Designing a minibinder against ClpC/MecB

The target is the negative regulator of genetic competence ClpC/MecB from Posidoniimonas corsicana, possibly a single domain of the full protein. The site runs from the end of a helix bearing N66 and W67 into a long loop that begins V68, L69, A70. Nearby lie a loop carrying H26, E27 and Y28, and the residues R85, G120 and V121.

Target sequence: MVVLPFSEPARKTMRYASQEALRLKHEYIGTEHILLGLIREESGVTPDMLNKVGRDLGKVQAEVENWVLAGAEEVTKCRLPRTQRADKVLNYADKEAQSSGCDFVEAEHILLGLLREPHGVAHCVLVGLGLSVDNVRDEVATILRNRR

Starting binder, a minibinder of 78 residues: SDEELAEEALKKFLKRYDENEDEFEKRGISKEMIEEVFKNPESLSKLSPIQRLYIEVNLESNSRSSRQVLKILEKKEQ

In silico complex, binder last:
């Protein structure tokens, strides 16, 4: 399970993920919602970082919505459970933070988690946009080293 | 019962199919394929990864009965 605390950008990512699930009328938080939350939270995963890895942020929402249909009825729950795949993403993010010697799970580690879980919507979207776990990991290490 | 749950989920998912037919068809997913998945969930493993993910994710968003069917399919994958 997740051991390290989340940084504020990582916490905001998860709050935005819940908002995106509610917007789509989904009663769960899946990998696609975490990806949308990550994109809305701009202080961790920035446009400059994305330019270096060739990612097209403008298409992320559209690509997610090509995979997922909105729900038919308003969601009545106020707290949404995460899917098993979403839980795995956060476990991978924790492992990335630990292996890099960080004290917090950062938003960038969540991005790596999304790439490492290979069966969900977020993975399909990110790979389809040309990202790989290795390219992103190298860039994350550079960013976090500079952030010191 | 499980049969009643599966029948309700199928009915609701076929309605979703009818409302979004173009999206299913461009991924090569037919009503017959959906009916077969509900009749024999093991047939889901015979679909392409794209077809399987599209069906699974849109079962999850569709209805409570569809989510319960999806949980059965997910346990089989493990």

The binder faces this site mainly with helices 1 and 4. Every structure and outcome here comes from computation, not from measurement. Each mutant is made from the current lead, the best design so far, and compared with it.

The first mutant, E60K, shows a predicted gain in affinity. Both the glutamate and the lysine at this helix 4 position rest against the target's Y28, so the contacts do not explain the gain. One possibility is that a positive charge better suits a loop that also carries the target's acidic E27. E60K becomes the current lead.

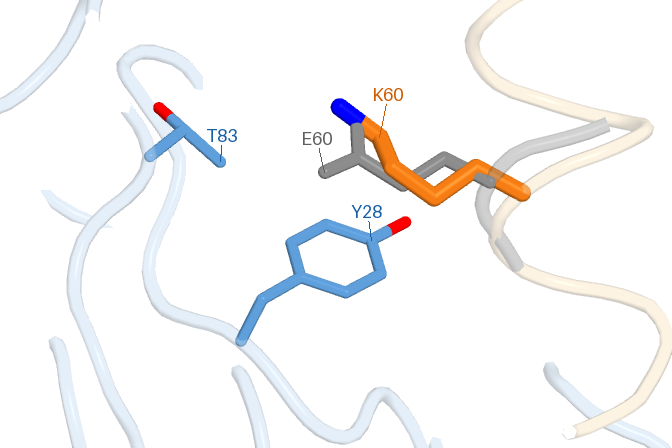
E60K beside the target's Y28 and T83, with the old side chain in gray, the new one in orange and target residues in blue. In every panel, a dashed line is a polar contact in that particular model; a bond that most other predictions lack is treated as absent in the text.

Introducing R16->A, written this way to mean arginine 16 replaced by alanine, lowers the binder's predicted affinity. From helix 1, the arginine lies against the target's L69 and hydrogen-bonds to the backbone of A70. Alanine keeps neither contact, and the salt bridge from binder E56 to target R85 also goes. New contacts elsewhere apparently cannot make up the difference.

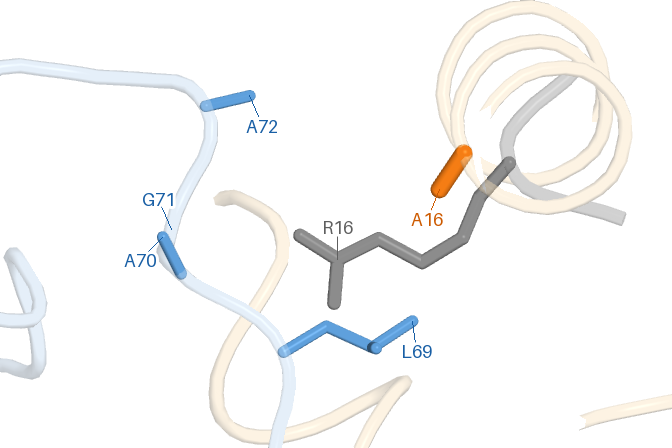
R16->A with target residues L69 to A72.

For N58->I, the prediction is a large loss of affinity. This helix 4 asparagine hydrogen-bonds to the target backbone at W67 and L69, and also touches L69. Isoleucine keeps only the touch. Exposed backbone needs polar partners, and covering it with a side chain that cannot hydrogen-bond is probably costly.

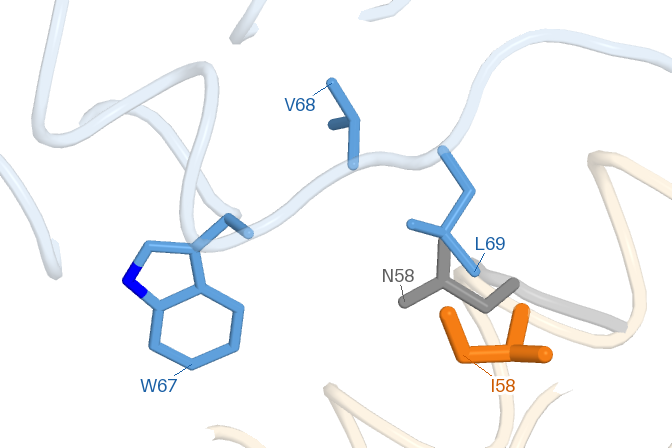
N58->I with the target's W67, V68 and L69.

Against the target, the L53->A mutant is predicted to perform much worse than the current lead. The leucine, on helix 4, fits against the target's W67, G120 and V121, while alanine reaches only W67. Binder N58 also loses its backbone hydrogen bonds and its contact with L69, suggesting that the leucine's hydrophobic bulk seats the whole helix.

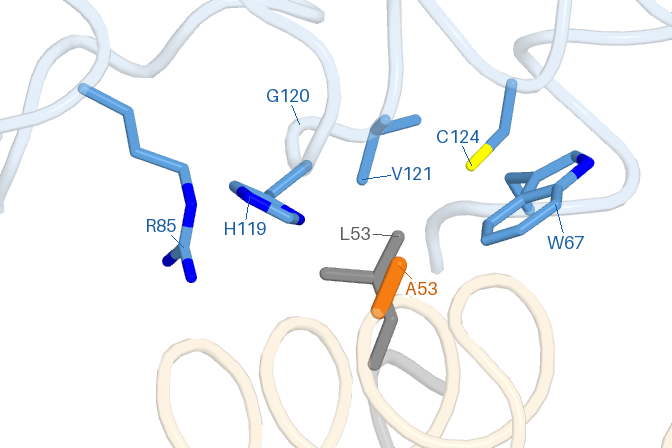
L53->A among target residues including W67, G120 and V121.

With R27->M, the binder is modelled as binding less readily than the current lead. The helix 1 arginine only grazes the target's N66 and W67, and methionine makes no lasting contact. So faint an interaction hardly explains the loss, though a polar tip may suit this helix end: in the starting design, the arginine hydrogen-bonds to the N66 backbone.

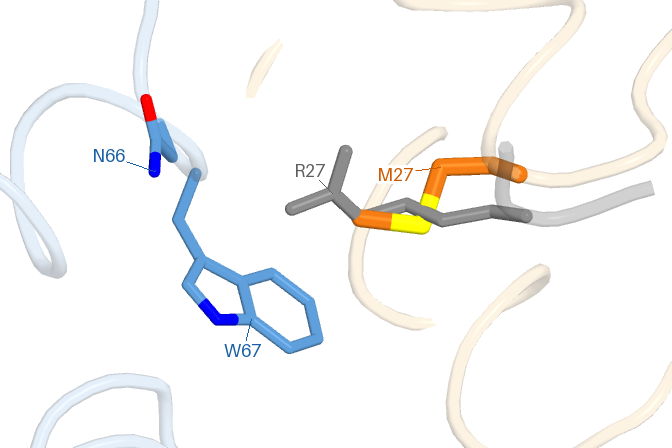
R27->M near the target's N66 and W67.

The substitution S61->R is expected to lower affinity sharply. The serine, on helix 4, sits against the target's H26 and hydrogen-bonds to the backbone of L69. Arginine still meets H26 but gives up the hydrogen bond. The likely lesson is that this spot between two target loops suits a small polar side chain.

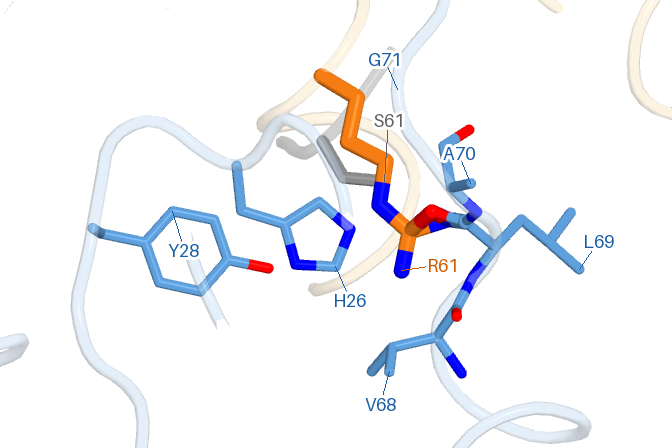
S61->R with target residues including H26, Y28 and L69.

Mutant R67->T, modelled against the target, shows essentially no change in affinity. The binder's arginine, on helix 5, forms a salt bridge with the target's E27 but also lies near the positive K77. Threonine engages neither. Attraction and repulsion may have roughly cancelled, or small gains elsewhere may compensate. The current lead still carries only the lysine at 60.

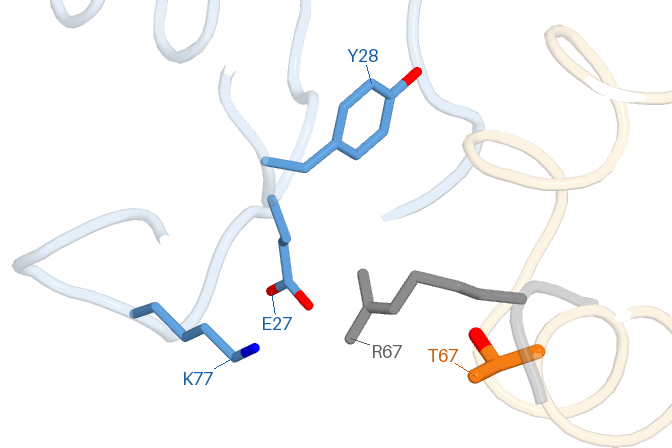
R67->T near the target's E27, Y28 and K77.

Introducing R16->Y greatly lowers predicted affinity. Tyrosine preserves the contact with the target's L69 and the hydrogen bond to the A70 backbone, and even reaches A72, so its own contacts do not explain the result. Elsewhere, binder L53 parts from G120 and binder R67 loses its salt bridge to E27. Since alanine also fares worse, arginine's particular reach, flexibility or charge may matter here.

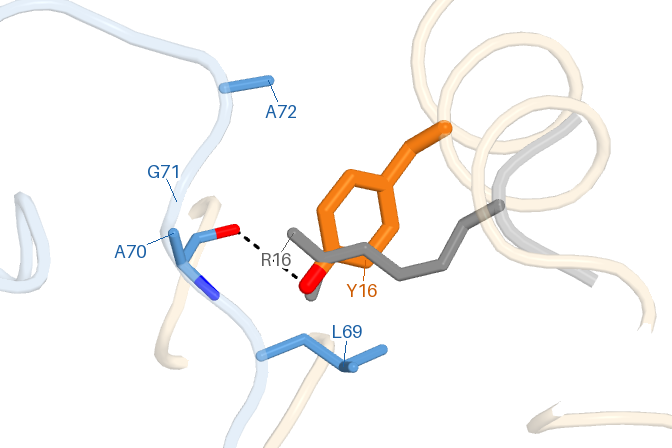
R16->Y with target residues L69 to A72.

For S63->T, the prediction is a gain in affinity. In the loop after helix 4, the serine only brushes the target's E73, whereas threonine, with its extra methyl group, settles against it. Hydrogen bonds appear from the backbones of binder N62 and R64 to target A72 and E73 respectively, and from binder R27 to the N66 backbone. The branched side chain may steady the binder's loop alongside the target's. The current lead is now E60->K/S63->T.

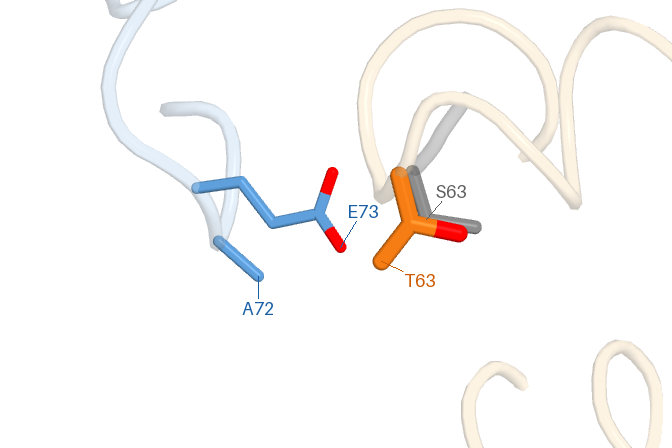
S63->T beside the target's A72 and E73.

Against the target, the E23->F mutant is predicted to do far worse than the current lead. The helix 1 glutamate hardly reaches the target's N66, while phenylalanine presses against N66 and L69. However, binder R64 loses its contact with E27 and both its salt bridge and its hydrogen bond to E73. A local gain seems to be paid for at the other end of the interface.

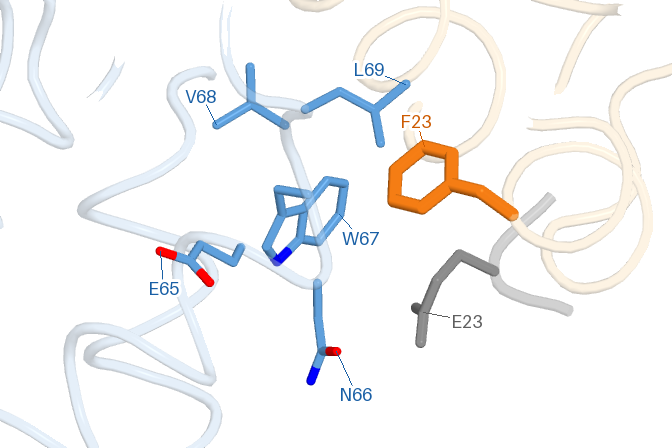
E23->F with target residues E65 to L69.

With N62->F, the binder is modelled as binding more readily than the current lead. This residue ends helix 4, and its backbone hydrogen-bonds to that of the target's A72. Phenylalanine keeps the bond and lays its ring against A72, which may help shelter the pairing from water. On helix 1, binder E23 now meets N66, and R27 trades its hydrogen bond for contact with W67. The current lead becomes E60->K/N62->F/S63->T.

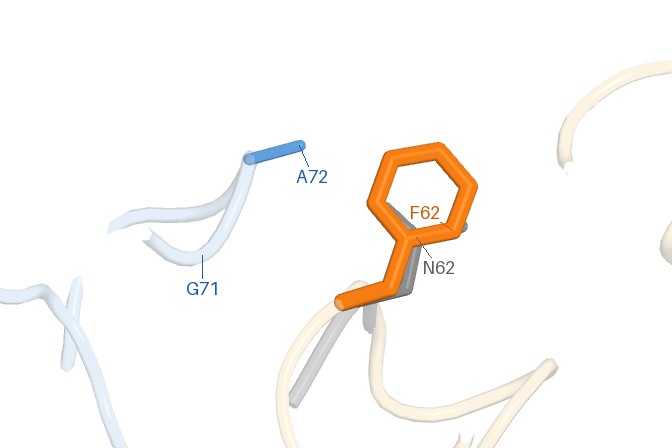
N62->F beside the target's G71 and A72.

The substitution R67->D is expected to lower affinity greatly. In this lead the binder's arginine only skims the target's E27 and Y28. Aspartate makes no stable contact, and binder E23, R27 and T63 lose their contacts with N66, W67 and E73. Because threonine was tolerated earlier, the cause is probably the added negative charge, which the target's E27 and E73 could repel.

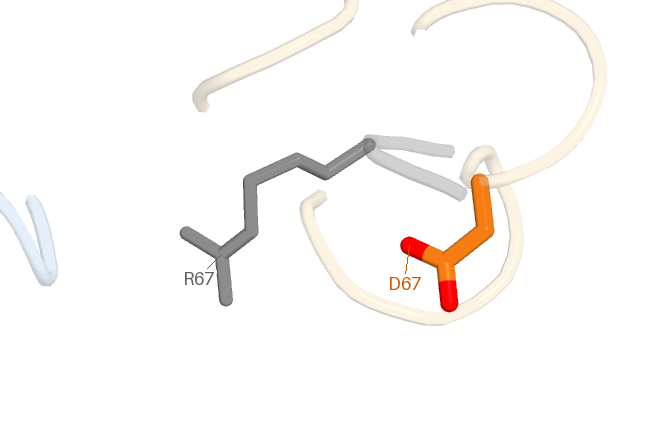
R67->D, with the old binder laid onto the new pose and no target residue close enough to be drawn.

Mutant R67->A, modelled against the target, shows about the same affinity as the current lead. Alanine drops the arginine's faint contacts with the target's E27 and Y28, and nothing else shifts. This supports the inference that the position needs no positive charge but resists a negative one. The lead keeps its arginine.

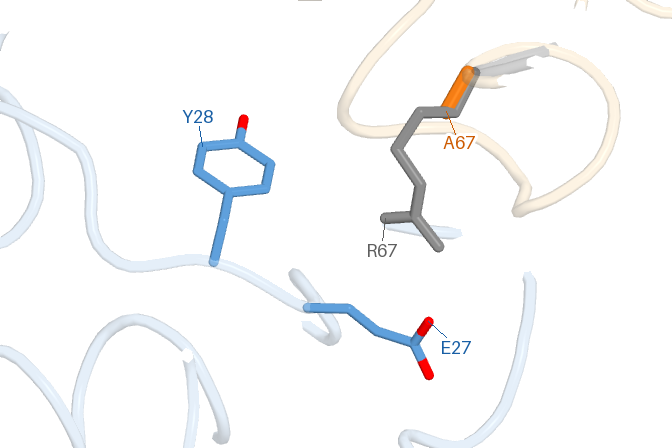
R67->A near the target's E27 and Y28.

Introducing Y54->L causes a large fall in predicted affinity. The helix 4 tyrosine lies against the target's W67 and hydrogen-bonds to the backbone of N66. With leucine, no reliable bound arrangement emerges, so there are no new contacts to compare. Leucine lacks both the ring and the hydroxyl, and this mutant cannot tell us which matters more.

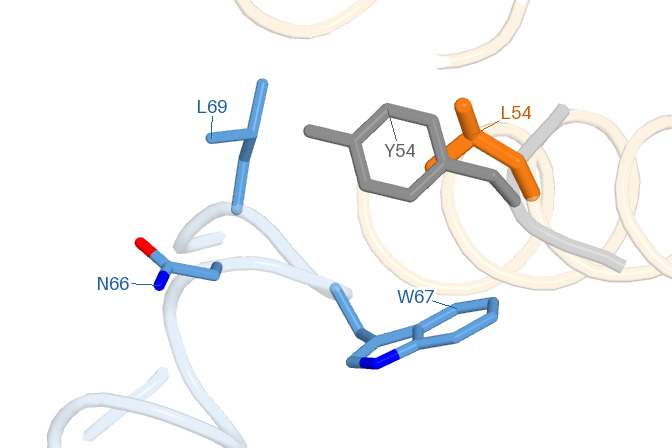
Y54->L with the target's N66, W67 and L69.

For E23->F, now made in the lead carrying F62, the prediction is little change in affinity. The glutamate touches the target's N66, while phenylalanine spreads across N66, W67, V68 and L69. Binder N58 loses its contact with L69, but this time R64 keeps its partners, perhaps because F62 steadies that region. A substitution's effect can depend on its background, and more contact need not mean a better design. The glutamate stays.

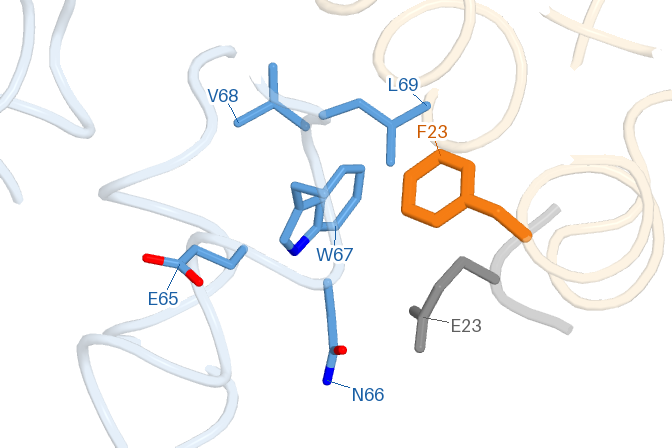
E23->F in the F62 background, with target residues E65 to L69.

Against the target, the F62->H mutant is predicted to perform on par with the current lead. Histidine keeps the backbone hydrogen bond to the target's A72 without the side-chain contact, and binder R16 gains a hydrogen bond to the L69 backbone. Contact between the ring and A72 therefore seems dispensable, and cannot be the whole account of phenylalanine's benefit. The lead keeps F62.

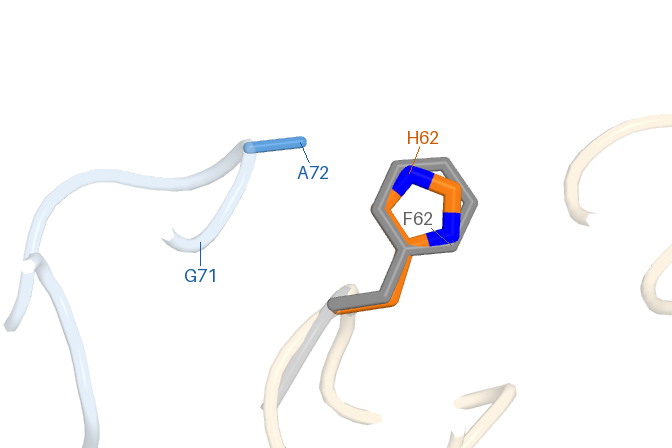
F62->H beside the target's G71 and A72.

With F24->I, the binder is modelled as binding far less readily than the current lead. The helix 1 phenylalanine makes only glancing contact with the target's L69, and isoleucine makes none that persists. That is too little to explain the loss. The ring may instead support the binder's own fold, holding its helices in position.

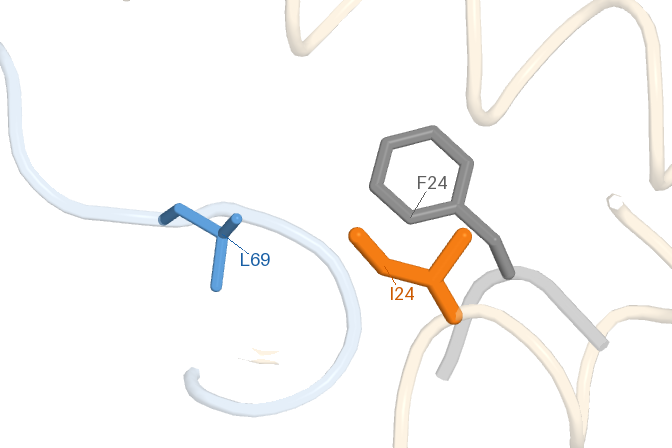
F24->I near the target's L69.

The best design overall is E60->K/N62->F/S63->T. It is predicted to bind far better than the starting design, with a confidently modelled interface.

Final sequence: SDEELAEEALKKFLKRYDENEDEFEKRGISKEMIEEVFKNPESLSKLSPIQRLYIEVNLKSFTRSSRQVLKILEKKEQ

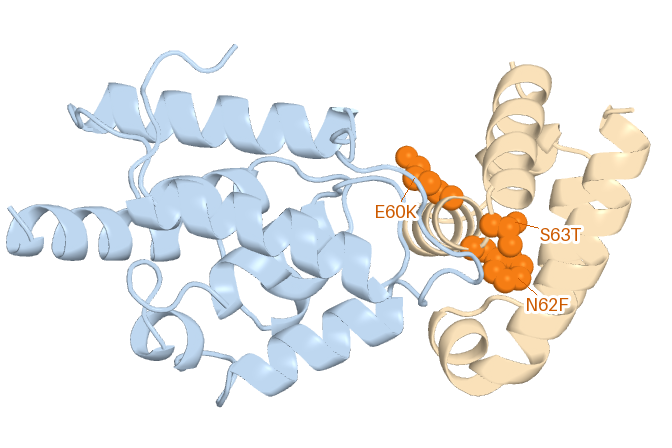
The final complex, with the target in pale blue, the binder in pale orange and the side chains that differ from the start as orange spheres.

The predictions favor a binder built around the target's W67 and L69 and the exposed backbone beside them. Helix 4 carries most of this: a bulky hydrophobic L53 against W67, G120 and V121, a tyrosine at 54 against W67, and the small polar N58 and S61 bonding to backbone. Its I50 and V57 add hydrophobic contact and E56 pairs with the target's R85, though these were not varied. On helix 1, the predictions favor arginine at 16 and 27 and phenylalanine at 24.

The predicted gains cluster at the end of helix 4: lysine at 60 against the target's Y28, a ring such as phenylalanine or histidine at 62 beside A72, and threonine at 63 against E73. Next door, binder R64 forms salt bridges with the target's E27 and E73 and hydrogen-bonds along its loop. The predictions argue against shrinking L53, replacing the residues that hydrogen-bond to target backbone, placing aspartate at binder position 67, or adding a ring at 23 merely to increase contact.